# Mutating a nanobody against a bacterial nucleotidyl transferase domain

The target is a bacterial polymerase nucleotidyl transferase domain-containing protein.

Target sequence: MPRLEKREEILEKLGELKPLLKQEYGVVKLGLFGSVAWGDNTEDSDVDILIEVQRPKFTLFDFVGLKQFLEEKLNCKVDLVMERAIKPRLRKSIFSEVIYV

Starting nanobody, numbered sequentially along the chain: QVQLVESGGGLVQPGGSLRLSCAASRSIDDFQGVGWYRQAPGKERESVASHFSYTGTNYADSVKGRFTISRDNAKNTVYLQMNSLKPEDTAVYYCTTVELFSNALSWGQGTQVTVSS

The two are predicted to dock like this:
């Protein structure tokens, strides 16, 4: 059976955070993918989060700050991925599994 | 861990140009972001240029129109072309990268740029 408890917890928290992430970081798309999205995670699994940002002056420092903010709020390690940074060949598989909030 | 080595700094007169290089120990195609920051003595670090793959580039207002970030994937190298240099550009410049799926943030040892007459 897929392990859905962590998935639902993460999705709920992301949904609650989305307005703040839009306001503070310009996040316009926010989704969960990877092992947590499919319920095939361990307790030590990173949470894979897909974002799209529309904000002038979004720097590498802002990216790392956003990652750290999410790790604090979710109390877990986060792998943060810009949607457009995904190589074209990988997009089909990732977009087929992503759950947007 | 990717290793980054900056080079190309030095002493230059105001109005001059320099090109900084950042050699990466592995393919820069694996990075979702590359960029440059600088830090002058007694000042906070400042993001100079940030480029996210397949997305775009932004520059600090203080360098816009004068500096250009670029990359050469075949050489695993990121560049910063610095034109019309001013004394306030004096700082240690660091190359930074963010890996695509691990989010590891890496930076090198820095290269000194001094703009003085």
């Amino acid at each position: 059976m897929p392990r859905l408890e962590k998935r639902e917890e993460i999705l709920e928290k992301l949904g609650e955070l989305k307005p703040l992430l839009k306001q503070e970081y310009g996040v316009v798309k926010l989704g969960l993918f990877g092992s947590v999205a499919w319920g095939d995670n361990t307790e030590d699994s990173d949470v894979d989060i897909l974002i799209e940002v529309q904000r002038p002056k979004f720097t590498l420092f802002d990216f790392v700050g956003l990652k750290q903010f999410l790790e604090e709020k979710l109390n877990c390690k986060v792998d943060l991925v810009m949607e457009r940074a995904i190589k074209p060949r990988l997009r089909k598989s990732i977009f087929s599994e992503v759950i947007y909030v | 861990q990717v290793q980054l080595v900056e080079s190309g700094g030095g002493l230059v007169q105001p109005g001059g140009s320099l090109r900084l290089s950042c050699a990466a120990s592995r393919s820069i195609d694996d990075f979702q972001g590359v960029g440059w920051y600088r830090q002058a003595p007694g000042k906070e670090r400042e993001s100079v240029a940030s480029h996210f793959s397949y997305t775009g580039t932004n520059y600090a207002d203080s360098v816009k129109g004068r500096f250009t970030i670029s990359r050469d994937n075949a050489k695993n190298t990121v560049y910063l072309q610095m034109n019309s240099l001013k004394p306030e550009d004096t700082a240690v410049y660091y190359c930074t990268t963010v890996e695509l799926f691990s989010n590891a943030l890496s930076w090198g040892q820095g290269t000194q740029v001094t703009v003085s007459s």

Every structure and binding outcome here comes from computation, not from experiment.

1. What happens when the nanobody's Asn58 goes to Asp and Ser102 to Thr? Prediction: the candidate ranks about level with the parent sequence, which stays. In CDR2, Asp58 keeps Asn's contact with target Lys57 and its hydrogen bond to the target's Phe58 backbone. Position 102, in CDR3, only grazes the target either way.

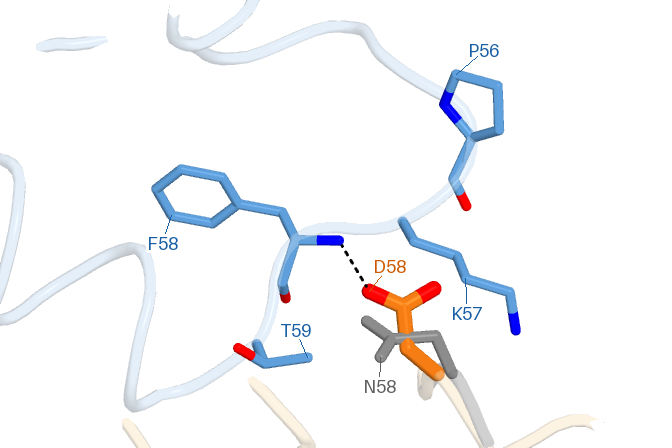
Asn58 to Asp beside target Lys57 and Phe58, with the old side chain gray, the new one orange and target residues blue. Each close-up shows one of several predicted models, with close polar atoms joined by dashes; a bond that most other predictions lack is treated as absent in the text.

2. How does Thr96 to Ser, in CDR3, fare? Prediction: it ranks lower. Both residues only brush target Leu60, but the nanobody's Ser50 loses its hydrogen bond to that leucine's backbone while framework Tyr37 gains one. The missing methyl group may let the surroundings shift.

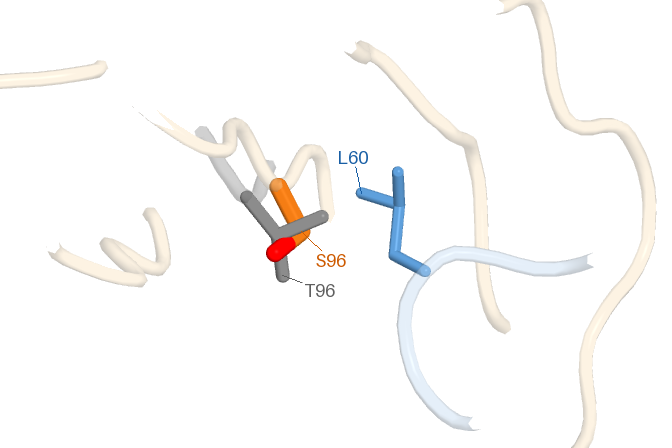
Thr96 to Ser near target Leu60.

3. What does a hydroxyl do in CDR3, with Phe101 to Tyr? Prediction: affinity is essentially unchanged, and Phe stays. The ring still lies against target Val81 and Leu90, though no longer Ile94, while the nanobody's Leu100 picks up target Lys87. This hydrophobic patch seems to accept either aromatic residue.

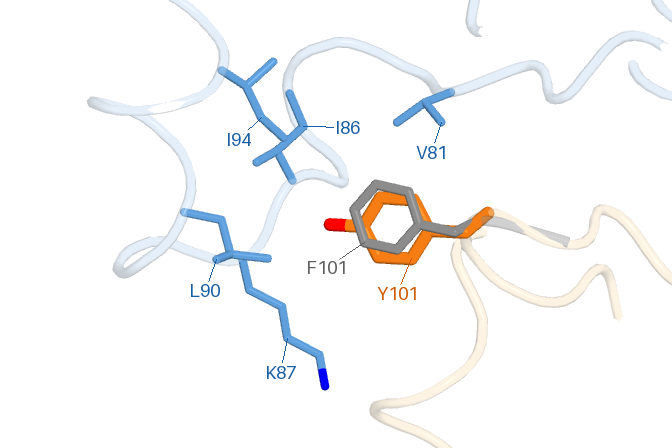
Phe101 to Tyr among target Val81, Leu90 and Ile94.

4. What about Tyr54 to Leu, in CDR2? Prediction: the candidate is expected to bind worse. Tyrosine rests on target Arg84 and Ala85, whereas leucine finds no lasting contact, probably for want of a broad, flat ring. The salt bridge from the nanobody's Asp30 to target Lys87 also disappears.

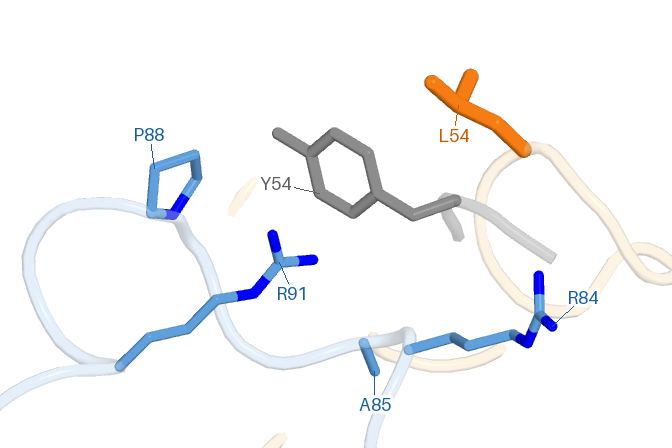
Tyr54 to Leu beside target Arg84 and Ala85.

5. Where do Phe52 to Ala and Ser102 to Asn lead? Prediction: the modelled interface deteriorates, and the nanobody cannot be placed reliably. Phe52, in CDR2, normally nestles among target Phe58, Thr59, Leu60, Phe63 and Met82. Alanine would leave this largely hydrophobic site underfilled, although Asn102 may contribute too.

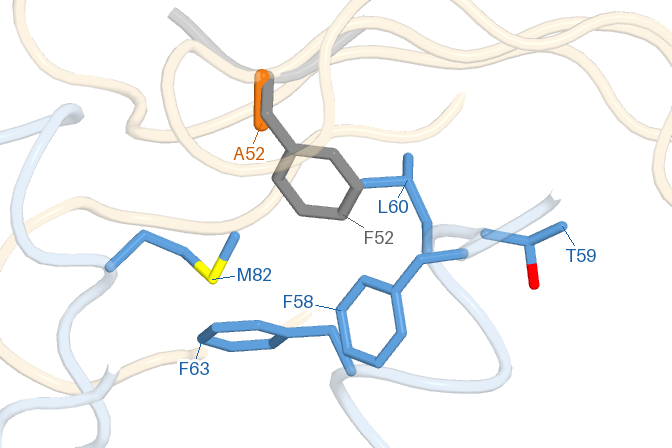
Phe52 to Ala, overlaid on the parent's pose, with target Phe58, Leu60, Phe63 and Met82.

6. What follows from Gly35 to Tyr with Ser102 to Arg? Prediction: the candidate ranks far lower and has no dependable binding pose. Gly35, in CDR1, lies just beside target Leu60, and Ser102 skims target Lys67 and Asp79. Both replacements are much larger, so crowding at either site is plausible.

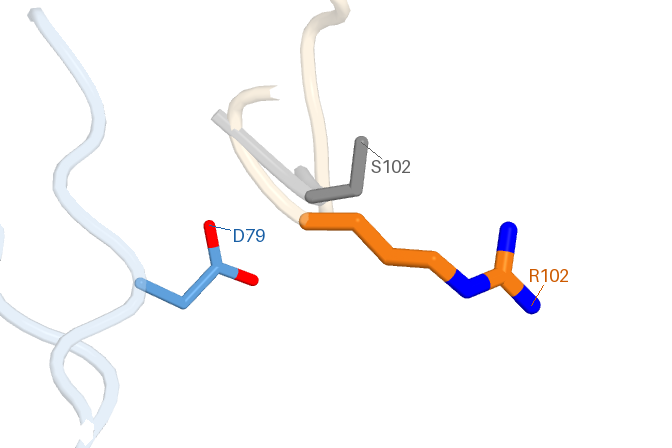
Ser102 to Arg near target Asp79.

7. Does Tyr59 to Phe, in CDR2, make a difference? Prediction: the ranking hardly moves, and the parent sequence stays. Either ring makes only glancing contact with target Lys57, so the hydroxyl appears to matter little.

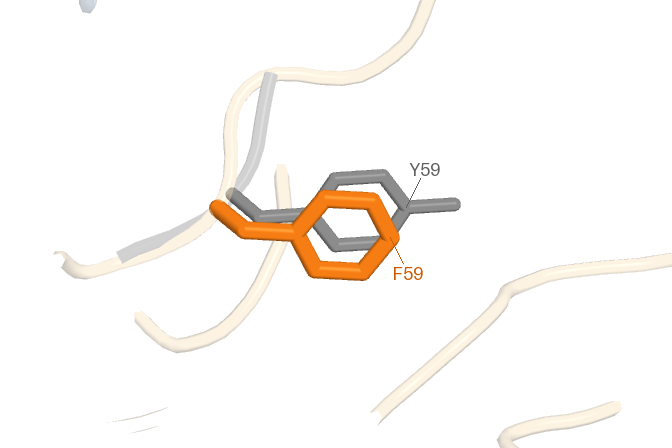
Tyr59 to Phe, with no target residue near enough to draw.

8. How do Val98 to Ile and Ser102 to Thr work together in CDR3? Prediction: the candidate is expected to bind better and becomes the parent sequence. Ile98 keeps valine's contact with target Phe63 and also reaches target Leu60, which the nanobody's Thr96 now presses against too. Thr102 remains peripheral. Fuller hydrophobic packing is a likely explanation, but neither mutation is tested alone.

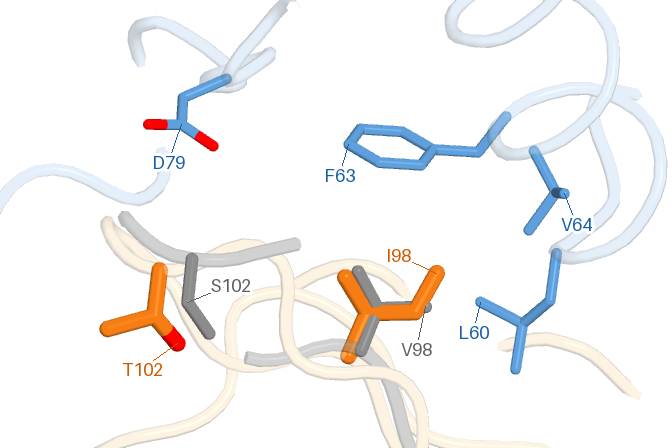
Val98 to Ile and Ser102 to Thr, with target Leu60, Phe63, Val64 and Asp79.

9. What is the effect of Phe52 to Glu with Thr102 to Asn? Prediction: the candidate ranks far below the new parent, with no reliable pose. Burying a carboxylate among target Phe58, Leu60, Phe63 and Met82 should be costly. As in candidate 5, however, Asn102 clouds the attribution.

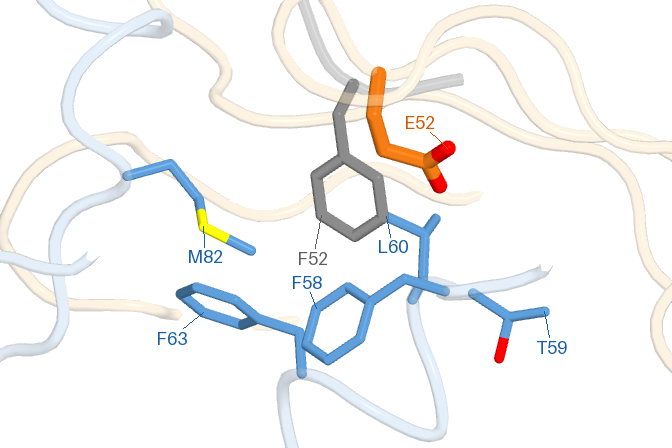
Phe52 to Glu among target Phe58, Leu60, Phe63 and Met82.

10. And Gln32 to Phe, in CDR1, with Thr102 to Asn? Prediction: the modelled interface deteriorates sharply, leaving the pose uncertain. Gln32 lies against target Phe63 and hydrogen-bonds to the backbone of target Leu80 and Met82, bonds a phenyl ring cannot make. Still, every candidate carrying Asn102 loses its pose, so that mutation could also be responsible.

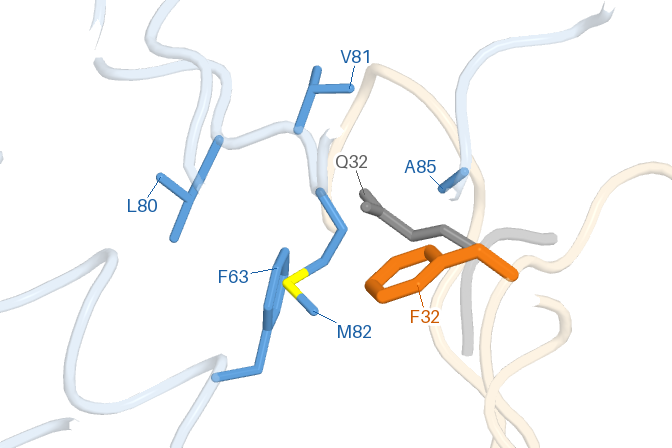
Gln32 to Phe beside target Phe63, Leu80 and Met82.

11. What comes of Tyr54 to Phe with Phe101 to Ile? Prediction: the pair is expected to reduce affinity. Phe54 preserves the contact with target Arg84, but Ile101 gives up target Val81, Leu90 and Ile94 and merely brushes target Asp79. The contacts suggest that the shorter side chain at 101 is the problem, though it is not isolated.

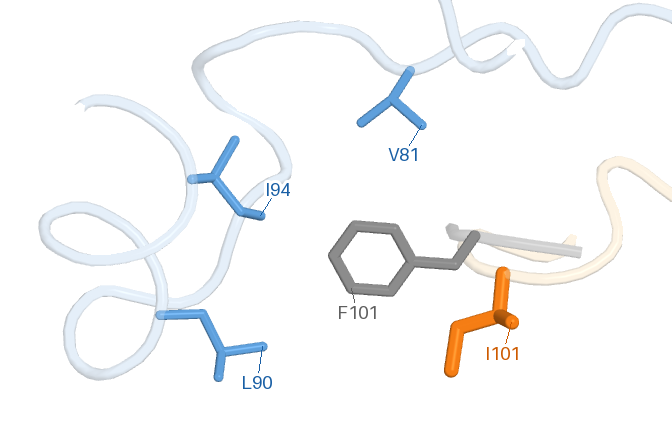
Phe101 to Ile with target Val81, Leu90 and Ile94.

12. How about Tyr54 to Ile with Phe101 to Val? Prediction: the candidate is expected to bind far worse, and no trustworthy pose emerges. Short, branched side chains replace both the ring on target Arg84 and the ring on target Val81, Leu90 and Ile94. Losing both probably removes too much contact surface.

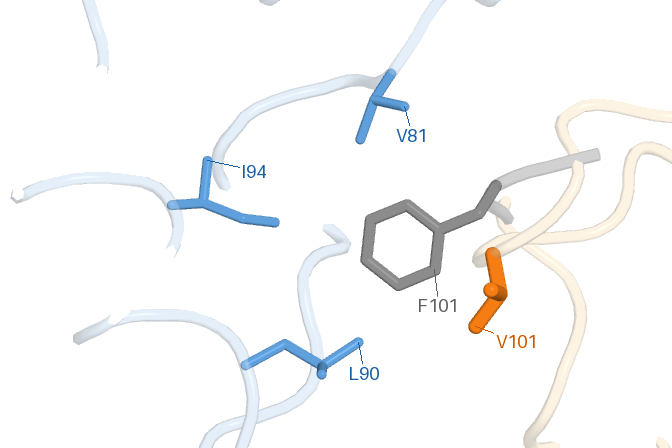
Phe101 to Val with target Val81, Leu90 and Ile94.

13. What does Asn103 to Lys do in CDR3? Prediction: it ranks lower. Asparagine sits against target Lys67, Asp79 and Leu80 and hydrogen-bonds to the Leu80 backbone. Lysine instead forms a salt bridge with target Asp46, while its backbone bonds to target Lys67. The new ion pair apparently does not make up for leaving Leu80.

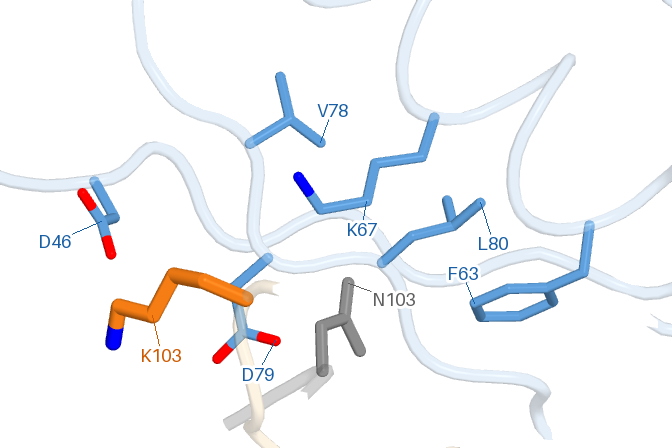
Asn103 to Lys with target Asp46, Lys67, Asp79 and Leu80.

14. How does CDR2 respond to Ser53 to Thr with Asn58 to Asp? Prediction: the modelled interface improves, making this the parent sequence. Asp58 trades the hydrogen bond to the target's Phe58 backbone for a salt bridge with target Lys57. Thr53, like serine, only skirts target Arg84 and Ala85. Charge pairing may help, but Asp58 brought no gain in candidate 1, so the credit stays with the pair.

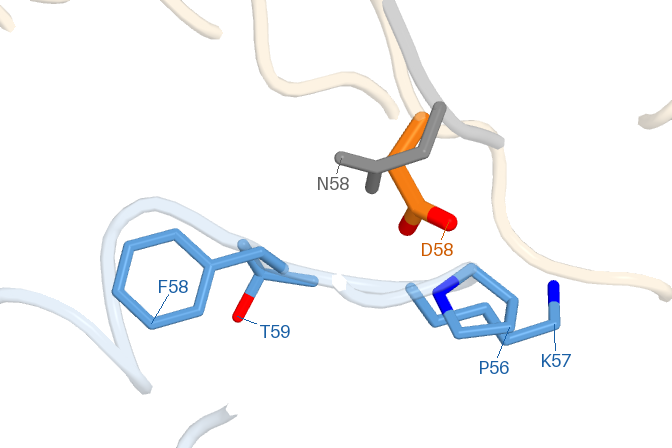
Asn58 to Asp beside target Lys57 and Phe58.

15. What results from Ser50 to Tyr with Thr102 to Tyr? Prediction: the candidate ranks far lower. Ser50, in CDR2, fits against target Thr59 and Leu60 and hydrogen-bonds to the Leu60 backbone. Tyr50 touches target Phe58 and Thr59 but loses Leu60 and that bond, while Tyr102 makes only faint contact with target Asp46 and Asp79. Position 50 may be too tight for a ring, though either mutation could contribute.

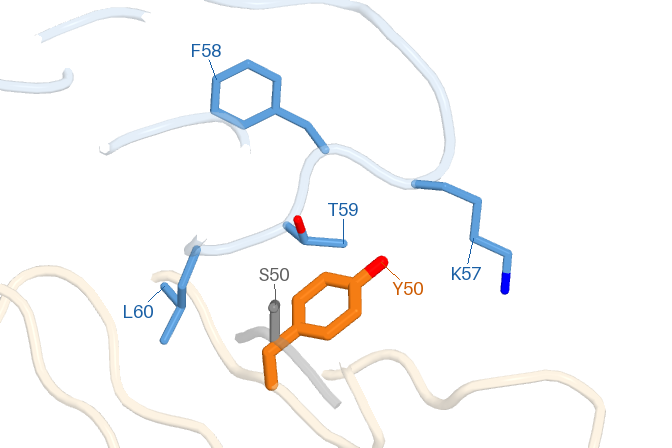
Ser50 to Tyr with target Phe58, Thr59 and Leu60.

16. What if a side chain is removed altogether, with Asn103 to Gly? Prediction: this is expected to enhance affinity, and it becomes the parent sequence. Asparagine's contacts largely vanish, but the backbone of neighbouring Thr102 now hydrogen-bonds to target Lys67 and to the target's Leu80 backbone. Glycine's small size and flexibility probably let the loop settle closer. Meanwhile, the nanobody's Asp58 swaps its salt bridge back for the bond to target Phe58.

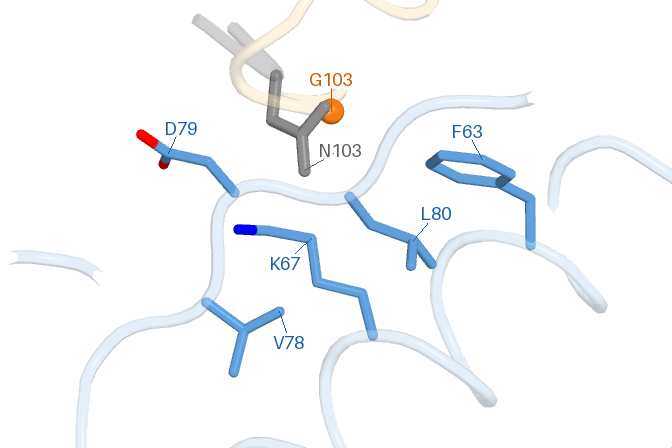
Asn103 to Gly with target Phe63, Lys67 and Leu80.

17. What does Gly56 to Pro do in CDR2? Prediction: the candidate ranks about the same, so glycine stays. Neither residue holds a lasting contact with the target. Nearby, the nanobody's Thr53 gains contact with target Ala85 and Asp58 loses its bond to target Phe58, changes that may offset each other.

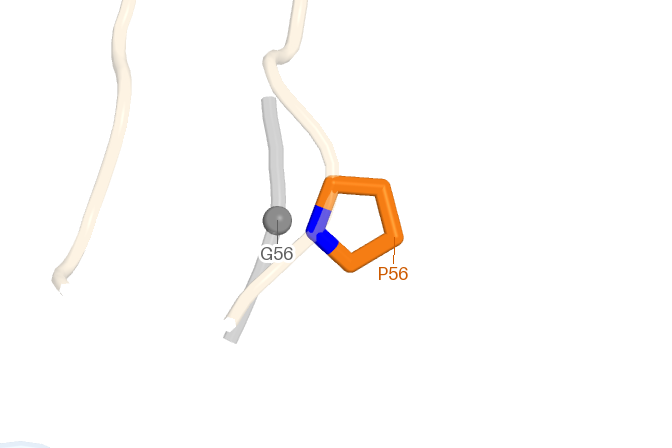
Gly56 to Pro, with no target residue close enough to show.

Candidate 16 is the best overall, with a confidently modelled interface and a ranking far above the starting nanobody. It carries Ser53 to Thr, Asn58 to Asp, Val98 to Ile, Ser102 to Thr and Asn103 to Gly.

Final sequence: QVQLVESGGGLVQPGGSLRLSCAASRSIDDFQGVGWYRQAPGKERESVASHFTYTGTDYADSVKGRFTISRDNAKNTVYLQMNSLKPEDTAVYYCTTIELFTGALSWGQGTQVTVSS

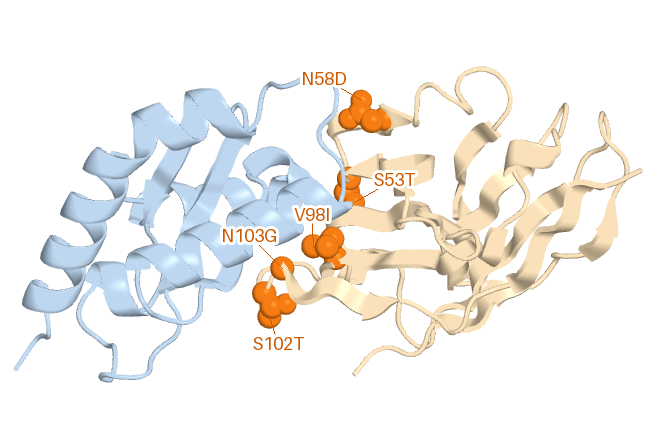
The final complex, with the target pale blue, the nanobody pale orange and side chains that differ from the start as orange spheres.

The predictions favor a binder that covers the target's hydrophobic face. Phe52 and Ile98 meet target Leu60 and Phe63, Leu105 meets target Val64, and framework Tyr37, Arg45 and Ser47 surround target Phe61. Aromatic rings are preferred at 54, against target Arg84, and at 101, against target Val81.

They also favor hydrogen bonds to the target's exposed backbone: Gln32 to Leu80 and Met82, a small Ser50 to Leu60, and the main chain of Thr102 to Leu80, apparently helped by glycine at 103. At the edge, the nanobody's Asp58 and Asp61 suit target Lys57.

The computed results argue against aliphatic replacements for the rings at 54 and 101, serine at 96 and lysine at 103. On evidence from paired mutations only, they also discourage small or charged residues at 52, bulky rings at 32, 35 or 50, and Asn, Arg or Tyr at 102.